Changing a nanobody against the Preu6 carrier domain

The target was the carrier domain of the non-reducing polyketide synthase Preu6 from Preussia isomera.

Target sequence: NDIGPVLKSLISNYTGLIEEDVSEDSPLVDLGLDSLSSVEFASEIGTKFGVTLDADTVGDLTLHSLCQRLSGTSNVVSQKM

Starting nanobody, numbered sequentially along the chain: QVQLVESGGGSVQAGGSLRLSCAASGKRYKINAAGWFRQAPGKEREGVAALLAYEGSTYYADSVKGRFTVSLDNAKNTVYLQMNSLKPEDTALYYCAARVKYRSGFREESDFDYWGQGTQVTVSA

All structures and effects on binding described here were computational judgments drawn from a model of the interface, not measurements.

Changing K to Q at position 30 together with N to Y at position 32, both in CDR1, gave a mutant predicted to bind worse than the starting design, which remained the baseline. K30 had rested against target S12 and N13, hydrogen bonding to both, and had made a backbone hydrogen bond with target G16. N32 had bonded to the backbone of target N13. The model could not place the mutant reliably, so its contacts were unknown and neither change could be singled out.

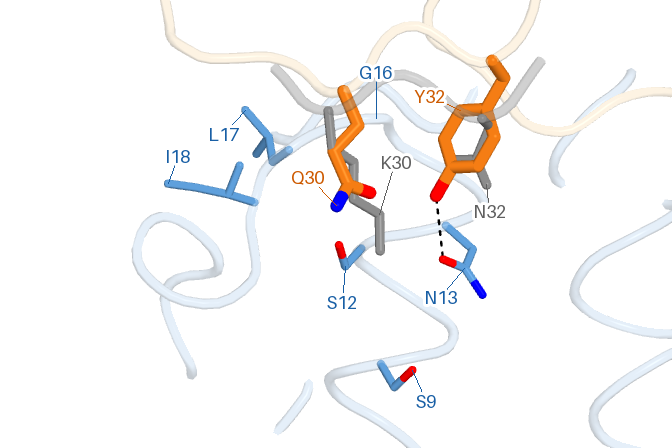
K to Q at position 30 and N to Y at position 32 near target S12, N13 and G16, with old side chains gray, new ones orange and target residues blue. Dashes in these pictures mark polar contacts in a single prediction; the description keeps to bonds found in a majority of the models.

With S to E at position 104, in CDR3, predicted affinity held about steady. The serine had only grazed target E40, whereas the glutamate lay against it and made a hydrogen bond involving the backbone. Bringing like charges together may have offset the closer contact. The baseline kept its serine.

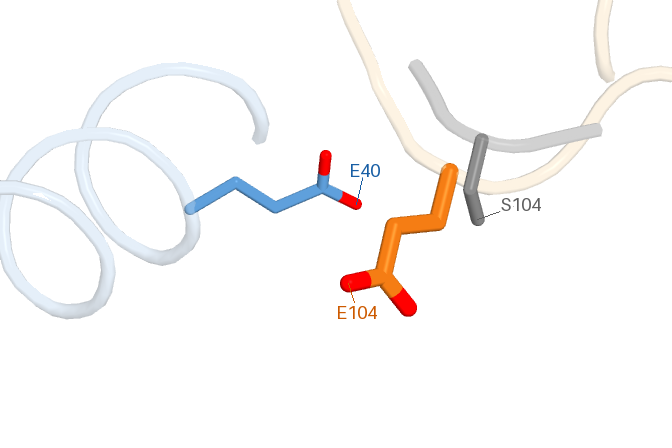
S to E at position 104 beside target E40.

The change of K to G at position 101, in CDR3, had an essentially neutral predicted effect and was not kept. The lysine had contacted target T15, hydrogen bonded to the backbone of target G32 and formed a salt bridge with target D34. Glycine merely brushed target residues 13 to 16, and binder Y29 and V100 lost their hold on target G16. Binder S104 gained a hydrogen bond to target E40, so a small rearrangement of the loop may have compensated for these losses.

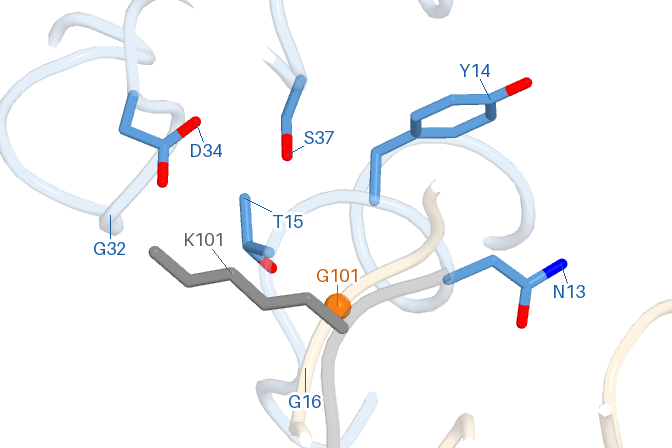
K to G at position 101 near target T15, G32 and D34.

A mutant with Y to L at position 29, in CDR1, was about as likely to bind as the baseline, by the model. Tyrosine had lain against G16 and L17 in a target loop, while the smaller leucine only skimmed target G16 and I18. The ring's contact therefore seemed to contribute little. The baseline stayed as it was.

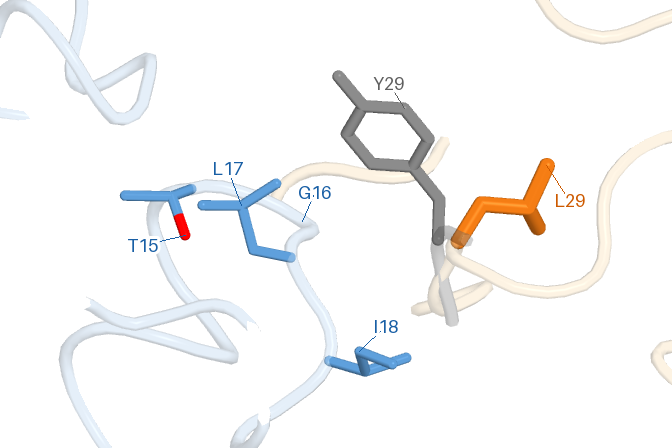
Y to L at position 29 near target G16, L17 and I18.

Predicted affinity fell with Y to W at position 102, in CDR3, and the change was discarded. Tyrosine had fitted against N13 and Y14 on a target helix, its backbone hydrogen bonded to that of N13. No dependable arrangement of the complex emerged with tryptophan. Its larger ring system may have been hard to accommodate where the two backbones came so close.

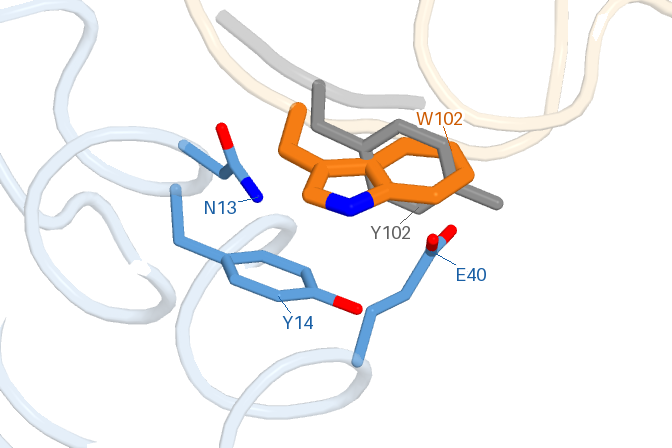
Y to W at position 102 near target N13, Y14 and E40.

The change of Y to K at position 54, in CDR2, was predicted to improve binding, and this mutant became the baseline. Tyrosine had contacted target N13 and E44 and hydrogen bonded to E44. Lysine retained the contact with N13 and formed a salt bridge with E44. A positive charge on a long, flexible side chain probably suited this acidic spot on a target helix better than a neutral hydroxyl did.

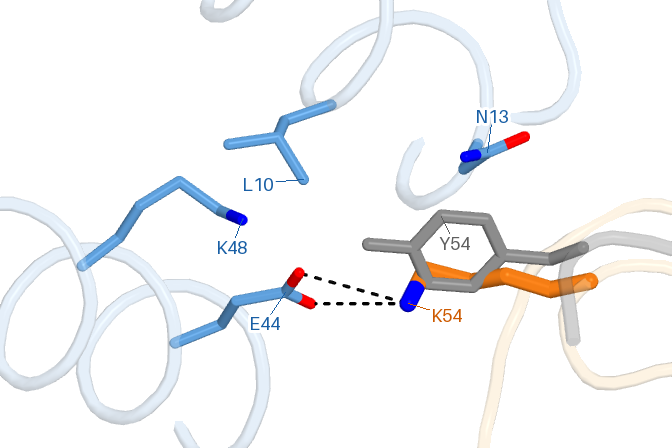
Y to K at position 54 near target N13 and E44.

For A to S at position 33, in CDR1, the predicted effect was positive, and serine joined K54 in the baseline. Neither residue made lasting contact with the target, so the contacts did not explain the gain. An indirect effect on the neighboring binder residue N32 was one possibility.

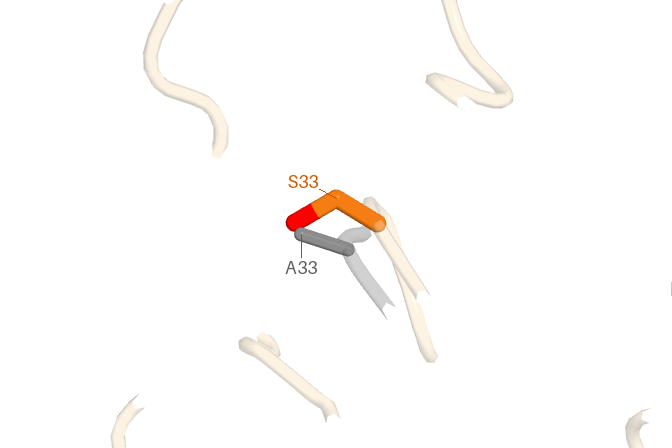
A to S at position 33, with no target residue close enough to be drawn.

Combining K to Y at position 54 with R to M at position 103, in CDR3, made the nanobody less likely to bind, by the model. Position 54 traded its salt bridge with target E44 for the earlier hydrogen bond. R103, which in this baseline formed a salt bridge with target D34 and leaned on target L36, gave way to a methionine with no persistent target contact. Losing either positive charge could have mattered, although their shares were not separable here. Neither change was kept.

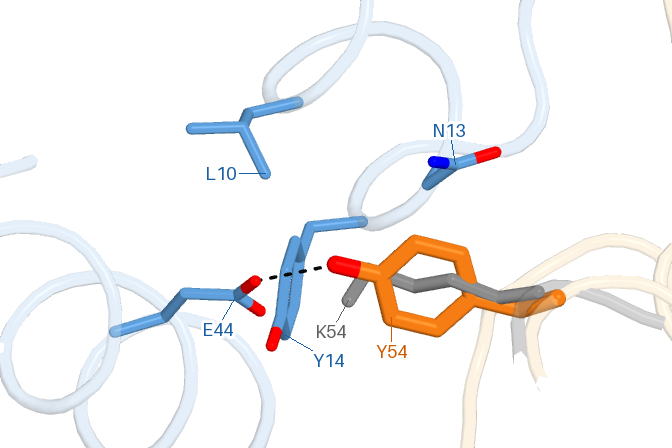
K to Y at position 54 near target N13, Y14 and E44.

The mutant with K to L at position 101 was predicted to bind worse and was set aside. Leucine touched target T15 and D34 but lost the lysine's contact with target Y14 and its bonds to target G32 and D34. Binder Y102 gained hydrogen bonds to target Y14 and S37, while binder K30 and K54 eased away from target N13, and V100 from target G16. Since glycine had been tolerated in an earlier baseline, the lost salt bridge was an incomplete explanation. Placing a greasy side chain against an aspartate may have carried a cost of its own.

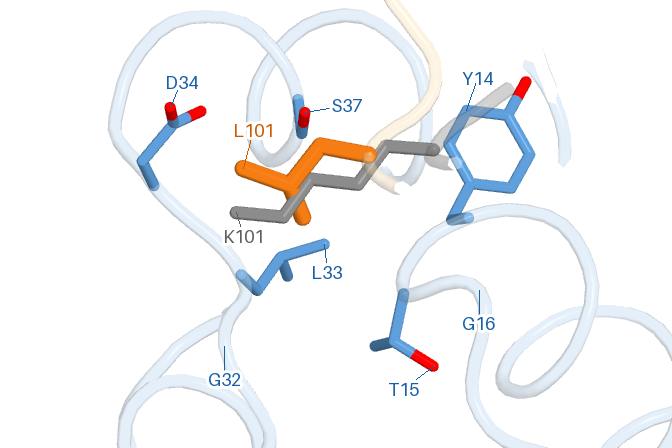
K to L at position 101 near target T15, G32 and D34.

With L to N at position 52, in CDR2, predicted affinity rose, and the change was carried forward. Neither side chain engaged the target consistently, and the only difference elsewhere was that binder R28 no longer pressed against target D21. The contacts offered no explanation for the improvement.

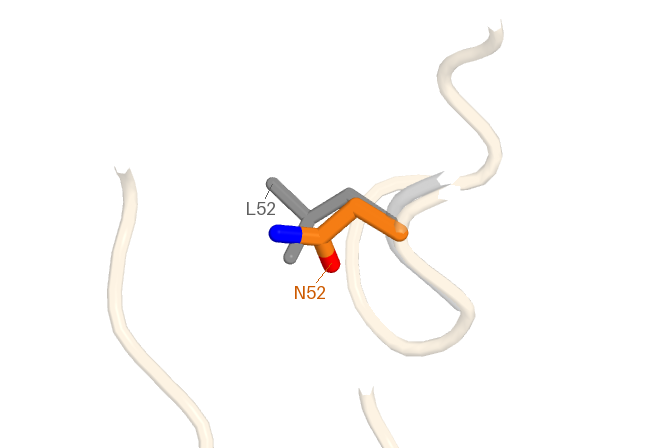
L to N at position 52, with no target residue close enough to be drawn.

Changing V to L at position 100, in CDR3, left predicted binding much the same, so the baseline retained valine. Valine had sat against target G16, whereas leucine made only glancing contact with target N13 and G16, and binder Y29 also slipped off G16. Snug side chain contact with this glycine appeared to be dispensable.

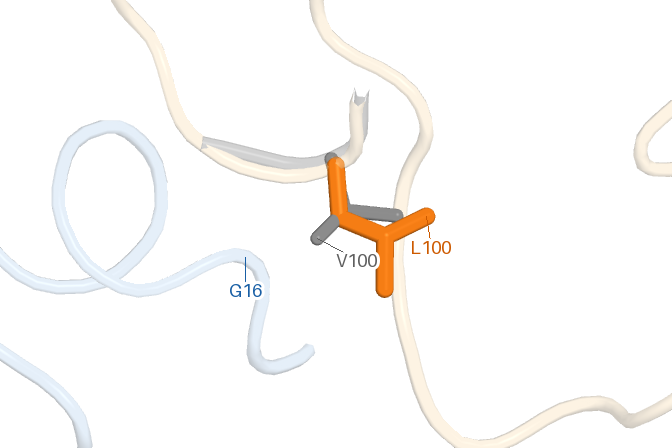
V to L at position 100 beside target G16.

The predicted effect of K to V at position 54 together with K to R at position 101 was negative, and both were dropped. Valine still touched target N13 but could not form the salt bridge with target E44. Arginine preserved the bonds to target G32 and D34, although it no longer lay against target Y14. The lost charge at position 54 was a plausible cause, but the arginine was not tested alone and could not be cleared.

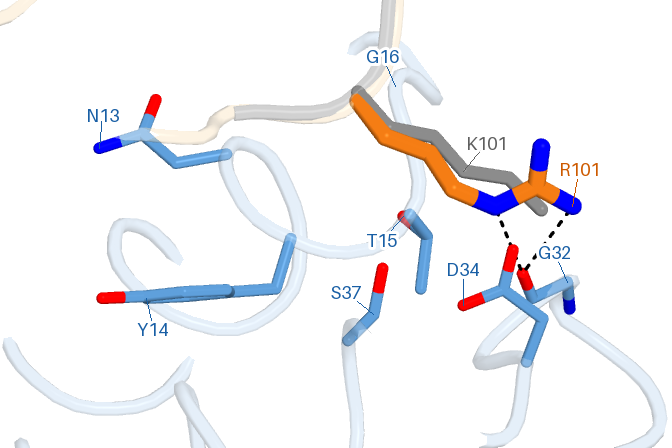
K to R at position 101 near target T15, G32 and D34.

A mutant with R to T at position 103 was predicted to bind far worse, and the baseline was unchanged. Arginine had reached both target D34, through a salt bridge, and target L36. The short, neutral threonine held on to neither, and renewed contact between binder R28 and target D21 did not make up for it. As methionine had also failed to engage the target, length alone seemed insufficient, suggesting that arginine's charged tip mattered too.

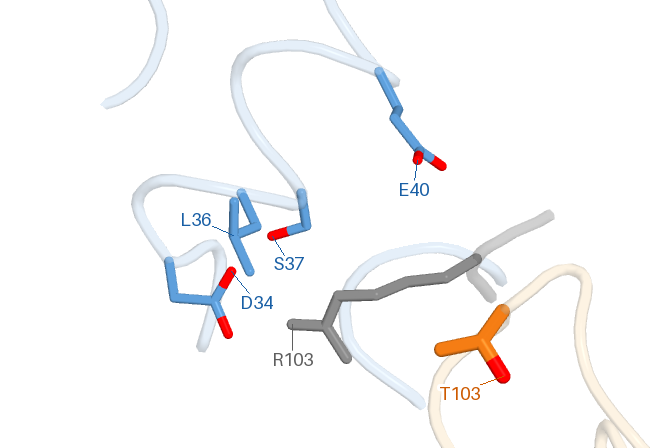
R to T at position 103 near target D34, L36 and E40.

Making V to T at position 100 along with G to Y at position 105, both in CDR3, gave a mutant more likely to bind, by the model, and it became the baseline. Threonine only brushed target N13 and G16, where valine had been seated against G16. Position 105 had no sustained target contact as either glycine or tyrosine. The contacts did not account for the gain, and neither change could be credited alone.

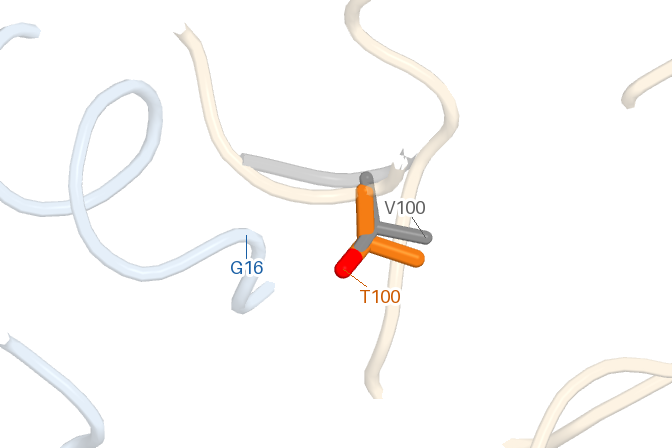
V to T at position 100 beside target G16.

Predicted affinity dropped with K to N at position 101, so lysine stayed. Asparagine kept the contact with target T15 and hydrogen bonded to target S37, but gave up the interactions with target Y14, G32 and D34. Taken with leucine and glycine, this suggested that a medium-sized neutral side chain occupied the site without supplying lysine's bonds, whereas having no side chain might have let the loop adjust.

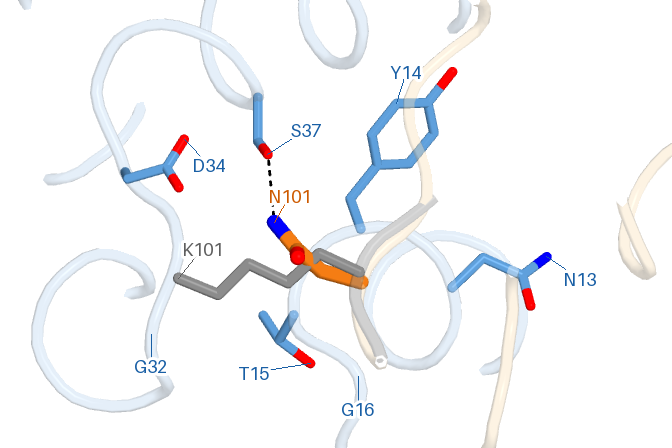
K to N at position 101 near target T15, D34 and S37.

The change of N to L at position 32 had a strongly negative predicted effect and was rejected. Asparagine had hydrogen bonded to the backbone of target N13, which a leucine side chain cannot do, and the model found no trustworthy placement for the mutant. Together with the earlier mutant containing tyrosine here, this pointed to a preference for a compact polar side chain.

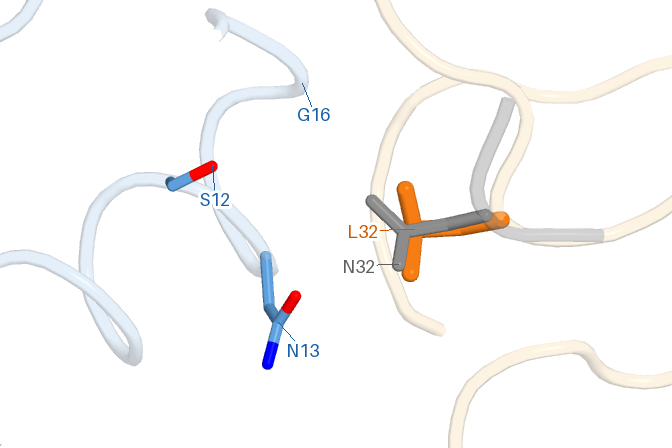
N to L at position 32 near target S12, N13 and G16.

The best design overall carried A to S at position 33, L to N at position 52, Y to K at position 54, V to T at position 100 and G to Y at position 105. It was predicted to bind far better than the starting nanobody, with moderate confidence in the modelled interface.

Final sequence: QVQLVESGGGSVQAGGSLRLSCAASGKRYKINSAGWFRQAPGKEREGVAALNAKEGSTYYADSVKGRFTVSLDNAKNTVYLQMNSLKPEDTALYYCAARTKYRSYFREESDFDYWGQGTQVTVSA

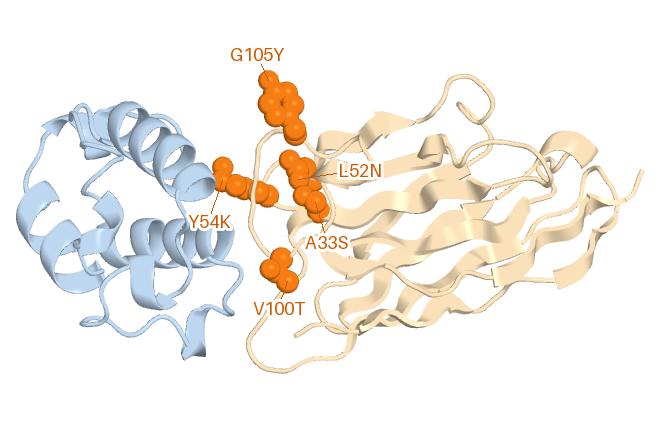
The whole final complex, with the target pale blue, the binder pale orange and the side chains that differ from the start as orange spheres.

The predictions favored a binder that gripped the target around N13 with well-fitted hydrogen bonds. Binder K30, N32 and Y102 carried this part of the interface, with the compact amide at position 32 and tyrosine at position 102 preferred to the replacements tried. Positive charge was favored near the target's acidic residues, with lysine at position 54 facing E44 and arginine at position 103 lying against L36. That arginine's salt bridge with target D34 appeared in intermediate baselines, though not in the final model, where binder K101 paired with D34. Lysine was a sound choice at position 101, although glycine was tolerated. Binder R28 paired with target D21, but was never varied.

Binder positions 29, 100 and 104 were more forgiving, and polar residues at positions 33 and 52 helped in the model without steadily touching the target. The predictions argued against hydrophobic or bulky residues at position 32, tryptophan at position 102, leucine or asparagine at position 101, and removing the positive charge at position 54 or 103.